# Editing a minibinder against a HIT domain-containing protein

The target is a HIT domain-containing protein from Pseudomonadota.

Target sequence: MFQLHHKLAEDTWPVLDLKLCKVLLMKNAHYPWLILVPMRENCRDLFDVPASEHALLWQEIRHVHEALKVFTNAEKMNVGALGNMVPQLHIHIIARHSGDAAWPAPVWGGPAKMYDEQGAETLIQQLKQVLKTEDKLDIPSNLA

Starting minibinder: MSLTEEDEELIDEIFDVMDEIAETGDAKEVLEKYDIEKLLEFAEEMREMFEEFSDEEQEELSMMFIAYEMIQSLRQ

Computed backbone of the complex, before any changes:
């Protein structure tokens, strides 16, 4: 049975579940910071996801990356699948702006900024809307 | 170090491989259409030089490496 690692659960709020990945919002108001966790047992690295599901994983990563970039009007996106302290496979998708708290440095290691409760709830509902629009997922135009 | 136009075309081709596999569901058929060995060799060269690229180029390459690792898995 899939279970979210307790460190990820502590540090995030759930946003929504896609077909393969659970989408989480990192508890750090300095950045729009999403984490995707494939809902499969015993996944530490990308190759641990069953090969038959790699195309779906790619679609979900790309969907969330594009949706977050548009939603935030980000100047830069940081994307990475490398875990350090948490062994469960998770993919970071982070929107960056010049002048954000860590700019130009990576976001790791700085103090977190708390969301207020209402602000977090509002943002999560907005993210659900942006990520949930399945009817609006682009199909390559050369196939239409 | 900076990505050339030719580099960008190869990166886009790697994305096209994964996009097409996702669309058709047939990895073997798609992989036969591309010069996969050339694309994978290019990806490895970019990985070796990754730290030498700008932040914007590293973002694009990070997405490409995810696609590259999936292509590697699907070839087996």
């Amino acid at each position: 049975m899939f279970q979210l690692h307790h460190k990820l659960a502590e540090d995030t709020w759930p946003v929504l579940d896609l077909k393969l990945c659970k989408v989480l919002l990192m508890k750090n108001a300095h950045y729009p910071w999403l984490i995707l966790v494939p809902m499969r047992e015993n996944c530490r690295d990308l190759f641990d996801v069953p090969a038959s599901e790699h195309a779906l994983l790619w679609q979900e990563i790309r969907h969330v990356h594009e949706a977050l970039k548009v939603f935030t009007n980000a100047e830069k996106m940081n994307v990475g699948a490398l875990g350090n302290m948490v062994p469960q496979l998770h993919i970071h998708i982070i929107a960056r702006h010049s002048g954000d708290a860590a700019w130009p440095a990576p976001v790791w290691g700085g103090p977190a900024k708390m969301y207020d409760e209402q602000g977090a709830e509002t943002l999560i509902q907005q993210l659900k809307q942006v990520l949930k629009t399945e009817d609006k997922l682009d199909i390559p135009s050369n196939l239409a | 170090m900076s990505l050339t136009e030719e580099d960008e075309e190869l990166i886009d081709e790697i994305f096209d491989v994964m996009d097409e596999i996702a669309e058709t569901g047939d990895a073997k058929e798609v992989l036969e259409k591309y010069d996969i060995e050339k694309l994978l060799e290019f990806a490895e060269e970019m990985r070796e030089m990754f730290e030498e690229f700008s932040d914007e180029e590293q973002e694009e390459l990070s997405m490409m490496f995810i696609a590259y690792e999936m292509i590697q898995s699907l070839r087996q």

All structures and binding outcomes here are computed predictions, and none has been checked by experiment.

## The middle of binder helix 4

Step 1 makes the edit p.Glu59Val in the starting design, the first template. That design has no reliable placement on the target, so its Glu59 has no known partners. The variant is inferior by the score and is dropped. It too lacks a dependable pose, leaving no contacts to explain the result.

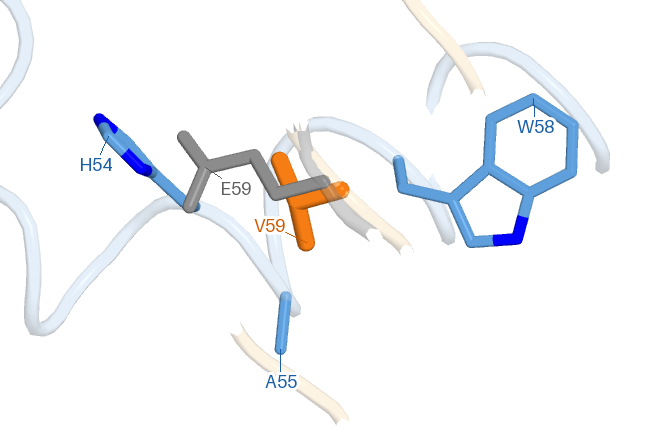
The edit p.Glu59Val, with the old binder laid onto the new pose, the old side chain gray, the new one orange, and target His54, Ala55 and Trp58 blue. Throughout, dashed lines are the polar contacts of just the one model drawn; the discussion ignores those that don't recur across predictions.

Step 2 reverses the charge of the same glutamate with p.Glu59Arg. Predicted binding is weaker, and the template stands. The binder's position remains uncertain, as does the cause.

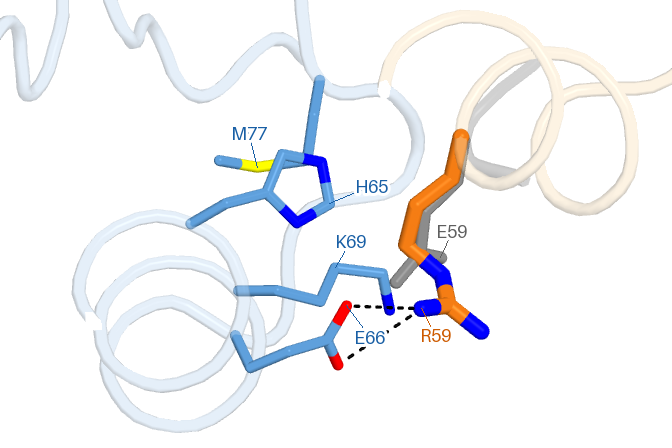
The edit p.Glu59Arg near target His65, Glu66, Lys69 and Met77, with the old binder laid onto the new pose.

Step 3 combines p.Met63Tyr and p.Met70Leu, replacing two methionines whose contacts are likewise unknown. The result is far superior by the score and becomes the template. The binder now docks in a defined way. Its Tyr63 lies against target Trp58, His65 and Val79, hydrogen-bonds to target Arg62 and His65, and forms a backbone-to-backbone hydrogen bond with target Val79. Its Leu70 rests on target His54 and Trp58. A ring with a polar tip and a branched hydrocarbon plausibly anchor the helix better than flexible methionines, though this step cannot divide the credit between them.

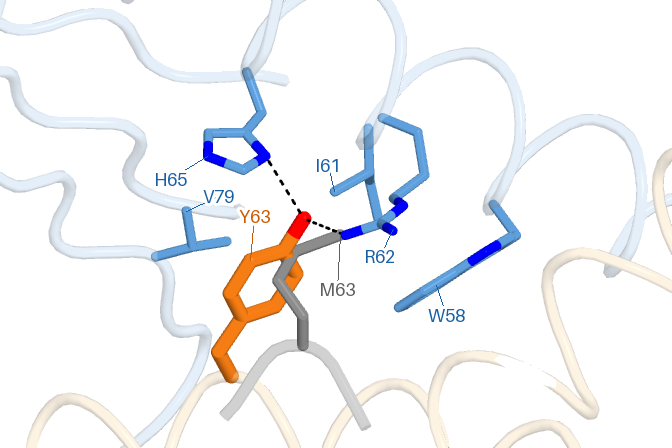
The edit p.Met63Tyr among target Trp58, Ile61, Arg62, His65 and Val79.

Step 4 pairs p.Phe50Leu with p.Tyr63Trp. Binder Phe50, in helix 3, has no consistent target partner, while Tyr63 makes the contacts just described. The pair is predicted to be severely damaging and is discarded. The pose becomes unreliable. Tryptophan may be too bulky for the tyrosine's site, or losing Phe50 may disturb the binder's own fold.

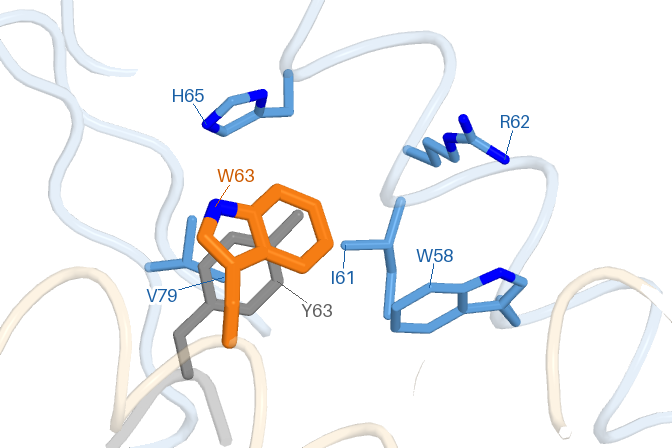
The edit p.Tyr63Trp beside target Trp58, Arg62, His65 and Val79.

Step 5 tries p.Tyr63Asn alone, replacing the ring that meets target Trp58, His65 and Val79. Predicted binding is much weaker, so tyrosine stays. No trustworthy docking remains. Asparagine can form hydrogen bonds, but probably lacks the reach and packing surface this site needs.

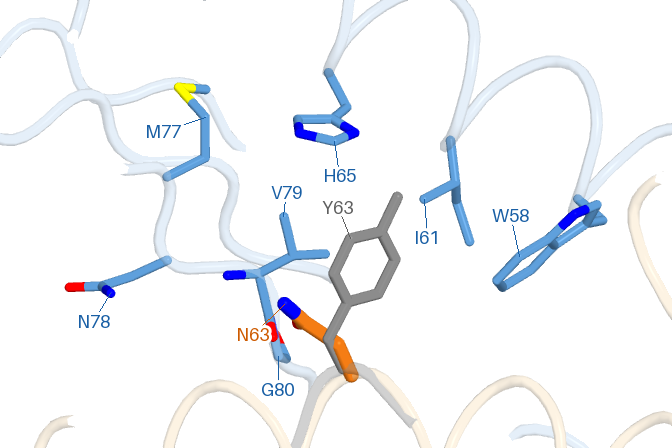
The p.Tyr63Asn variant laid onto the earlier pose, by target Trp58, His65 and Val79.

Step 6 introduces p.Ala67Asp and p.Leu70Thr. Both old residues touch target Trp58, and the leucine also meets target His54. The variant is far inferior by the score and is set aside. It has no settled position on the target. A charge beside the target's indole ring and a smaller, more polar residue at 70 could each spoil the hydrophobic packing.

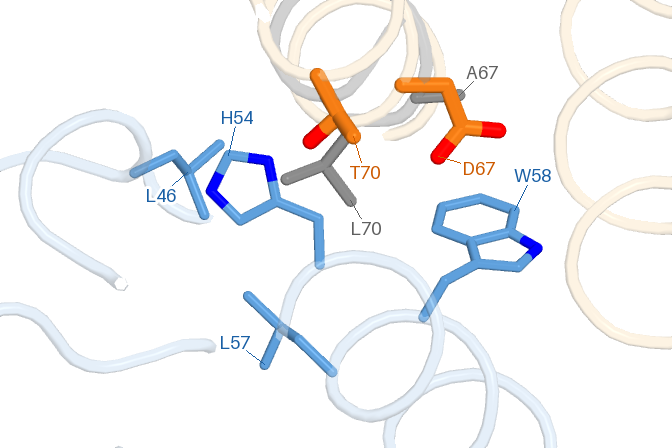
The edits p.Ala67Asp and p.Leu70Thr laid onto the earlier pose, with target Leu46, His54, Leu57 and Trp58.

Step 7 applies p.Glu59Val together with p.Ser62Val. In the template, Glu59 leans on target Asn78 and Pro106, and Ser62 grazes target Val79, Gly80 and Leu82. Predicted binding is far weaker, and neither edit is kept. The docking is again uncertain. Valine branches close to the backbone and suits helices poorly, so two nearby valines may unsettle this stretch.

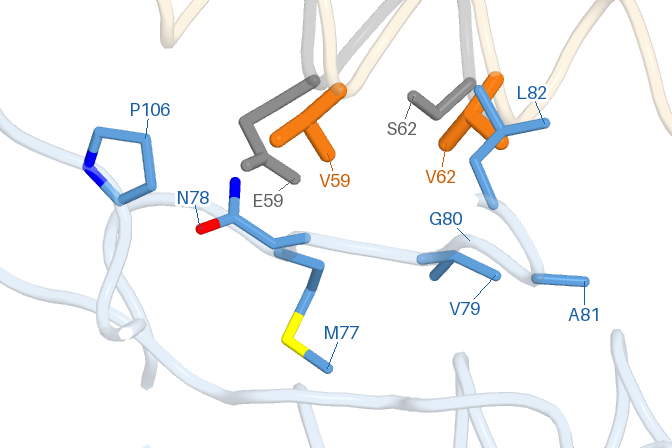
The edits p.Glu59Val and p.Ser62Val laid onto the earlier pose, with target Asn78, Val79, Gly80, Leu82 and Pro106.

Step 8 makes the single edit p.Leu70His, where the leucine sits against target His54 and Trp58. It is predicted to be highly damaging, and the template keeps leucine. The complex loses its defined arrangement, which suggests that a flat, polar imidazole cannot stand in for an aliphatic side chain here.

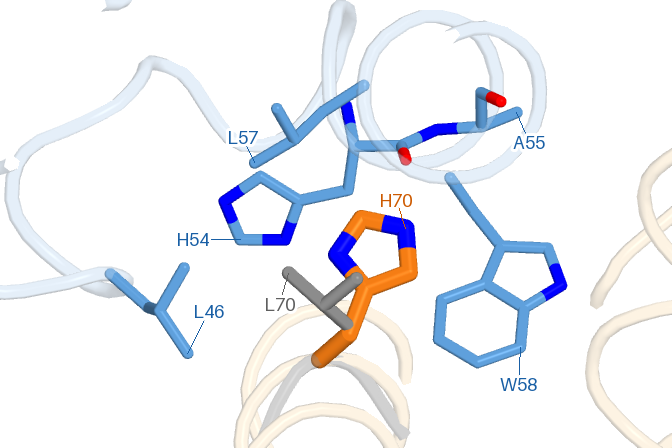
The p.Leu70His variant laid onto the earlier pose, near target Leu46, His54 and Trp58.

Step 9 shortens an acidic side chain with p.Glu60Asp. Binder Glu60 has no lasting contact with the target. Predicted binding is stronger, and the edit enters the template. The new Asp60 forms a salt bridge with target Lys76. The charge is unchanged, so the gain probably comes from geometry, with the shorter side chain holding its carboxylate where the lysine can reach it.

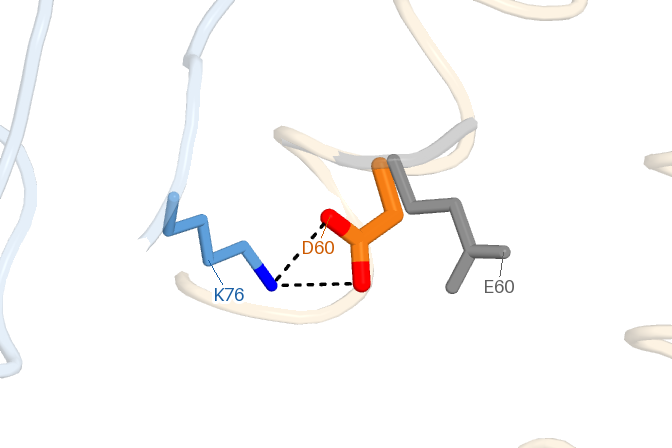
The edit p.Glu60Asp with target Lys76.

## Binder helices 1 and 4 around target Trp58 and Leu82

Step 10 moves to helix 1 with p.Met18Leu, at a methionine that presses against target Trp58. The variant is far inferior by the score and is not carried forward. No dependable pose is found. Leucine is also hydrophobic, so the site seems to need methionine's length or unbranched flexibility as well.

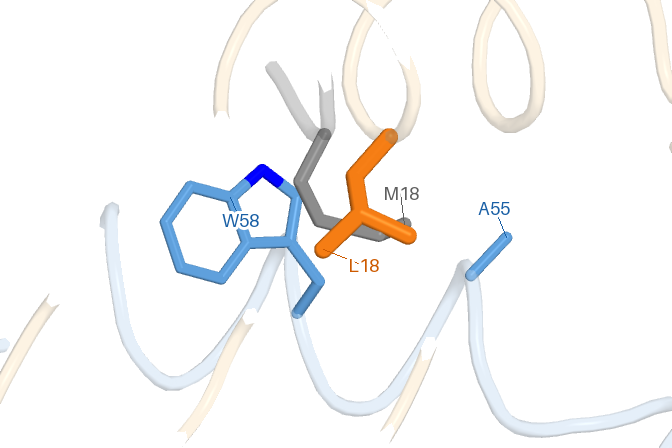
The edit p.Met18Leu next to target Ala55 and Trp58.

Step 11 tests p.Tyr63Gln, at the tyrosine that touches target Trp58 and hydrogen-bonds to target Arg62 and His65. Predicted binding is much weaker, leaving the template unchanged. The binder can no longer be placed reliably. Glutamine reaches further than asparagine yet also fails, which points to a need for the aromatic ring itself.

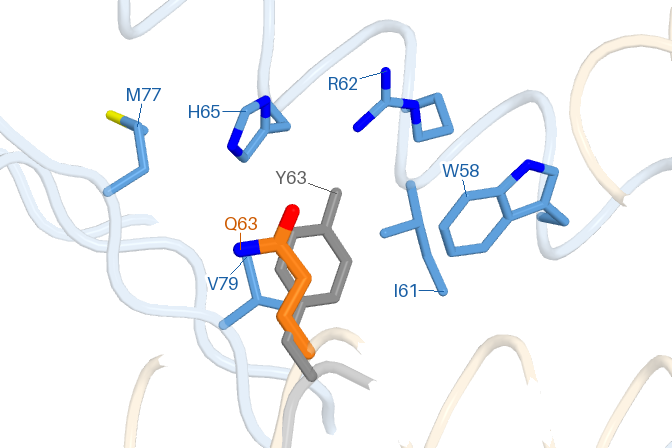
The edit p.Tyr63Gln among target Trp58, Arg62, His65 and Val79.

Step 12 joins p.Phe15Trp to p.Leu70Met, which restores the starting residue at 70. Binder Phe15 contacts target Trp58, while binder Leu70 contacts both that residue and target His54. The combination is predicted to be very damaging and is dropped. The pose is no longer well defined. The larger ring may crowd the target's tryptophan, or methionine may fit less snugly than leucine; the two effects cannot be separated.

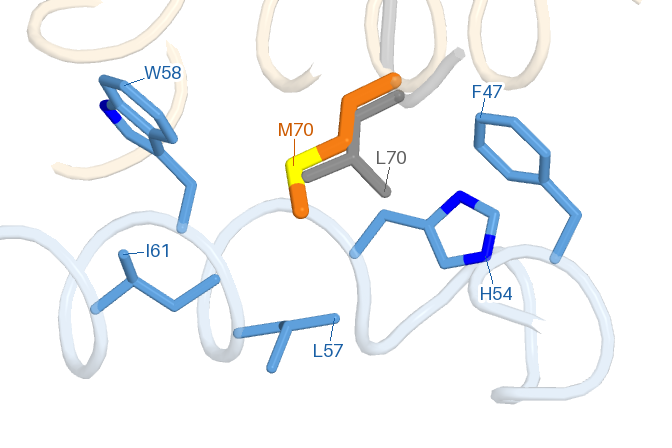
The edit p.Leu70Met with target Phe47, His54, Leu57, Trp58 and Ile61.

Step 13 makes p.Ser62Asn, at a serine that only brushes target Val79 and Gly80. The design is superior by the score and becomes the template. Binder Asn62 now rests against target Leu82, although binder Glu59 loses a hydrogen bond to target Trp108. The somewhat larger side chain may fill a gap beside this target loop well enough to outweigh that loss.

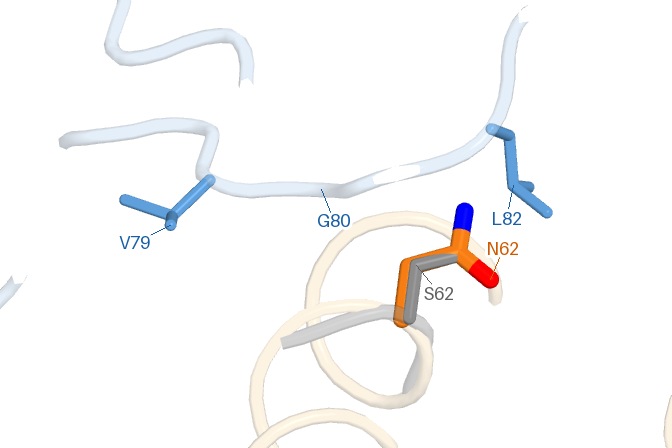
The edit p.Ser62Asn beside target Val79, Gly80 and Leu82.

Step 14 applies p.Met18Glu to the helix 1 methionine lying on target Trp58. Predicted binding is far weaker, and methionine is retained. The variant has no credible docking. Glutamate has similar length but carries a charge, so this result and the leucine one together suggest that position 18 needs both the shape and the nonpolar character of methionine.

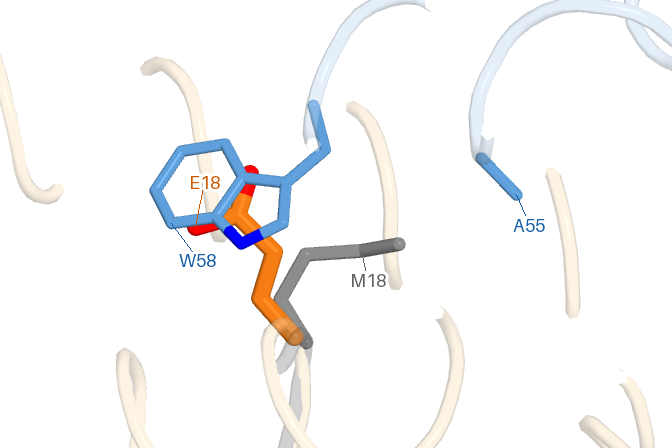
The p.Met18Glu variant laid onto the earlier pose, by target Ala55 and Trp58.

## Along binder helix 4 to its ends

Step 15 combines p.Glu56Tyr and p.Ile66Leu. Binder Glu56 forms a salt bridge with target Lys76, and binder Ile66 nestles among target Leu46, Trp58, Gly80 and Ala81. The variant is inferior by the score, and the template stands. The new Tyr56 touches target Lys76 and Trp103 and has a backbone hydrogen bond with that lysine, while Leu66 meets target Leu46 and Ile61. Elsewhere, binder Glu59 parts from target Pro106, and binder Ser73 from target His54. The new packing apparently fails to repay the lost salt bridge and isoleucine contacts, though either edit could be responsible.

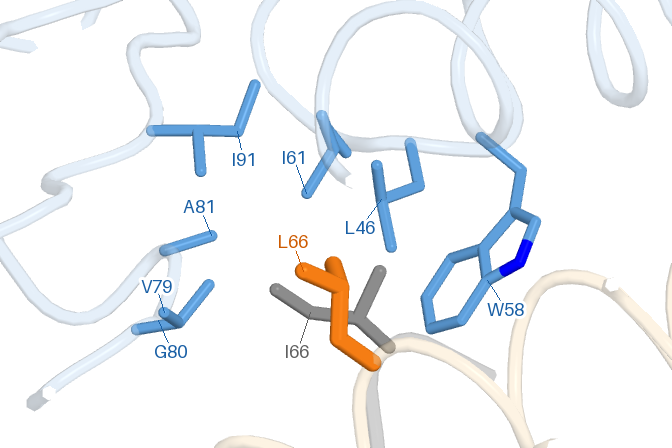
The edit p.Ile66Leu among target Leu46, Trp58, Ile61, Gly80 and Ala81.

Step 16 makes p.Gln72Lys and p.Arg75Ala near the binder's C-terminus. The glutamine just skims target Phe47, and the arginine has no regular partner. Predicted binding is stronger, and both edits are kept. Neither new residue holds a persistent target contact, but their neighbours shift. Binder Ile66, Leu70 and Leu74 gain packing with target Val79, Leu46 and Ala51, respectively, while binder Ser73 stops packing against target Phe47 and His54. The benefit looks indirect, perhaps a small reseating of the helix, and cannot be assigned to one edit.

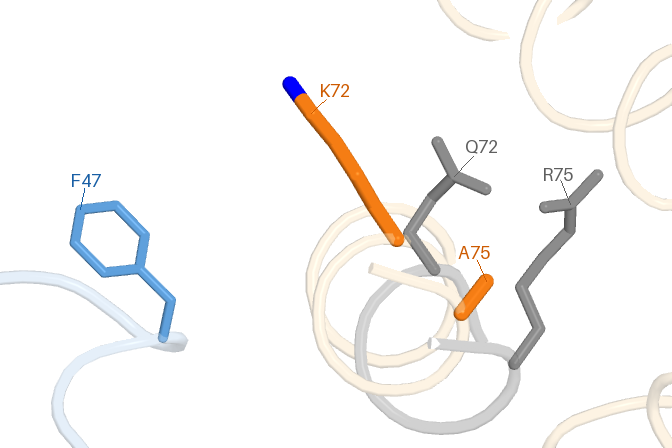
The edits p.Gln72Lys and p.Arg75Ala with target Phe47.

## The whole interface

The best design comes from step 16 and carries p.Glu60Asp, p.Ser62Asn, p.Met63Tyr, p.Met70Leu, p.Gln72Lys and p.Arg75Ala. It is far superior to the start by the score, and its interface is predicted with confidence.

Final minibinder: MSLTEEDEELIDEIFDVMDEIAETGDAKEVLEKYDIEKLLEFAEEMREMFEEFSDEEQEDLNYMFIAYELIKSLAQ

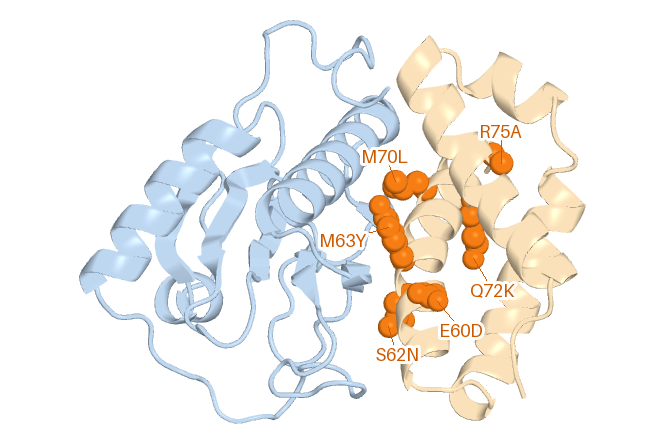
The final complex, with the target pale blue, the binder pale orange and the side chains that differ from the start as orange spheres.

The predictions favor a binder that surrounds target Trp58 with largely nonpolar side chains: Phe15 and Met18 from helix 1, and Tyr63, Ile66, Ala67 and Leu70 from helix 4. Single edits give the clearest support to tyrosine at 63, which combines ring packing with hydrogen bonding, to flexible, uncharged methionine at 18, and to aliphatic leucine at 70. The evidence for positions 15, 66 and 67 rests on contacts and paired edits.

Around this core, the predictions favor well-placed polar residues. Binder Glu56 and Asp60 pair with target Lys76, and binder Asn62 reaches target Leu82. Binder Asp19, which no step edits, adds a modelled salt bridge to target Arg62.

They argue against amides at 63, leucine or glutamate at 18, and histidine at 70. Less certainly, they also disfavor enlarging the binder's interface rings to tryptophan, putting a charge at 67, and replacing Glu59 with valine or arginine.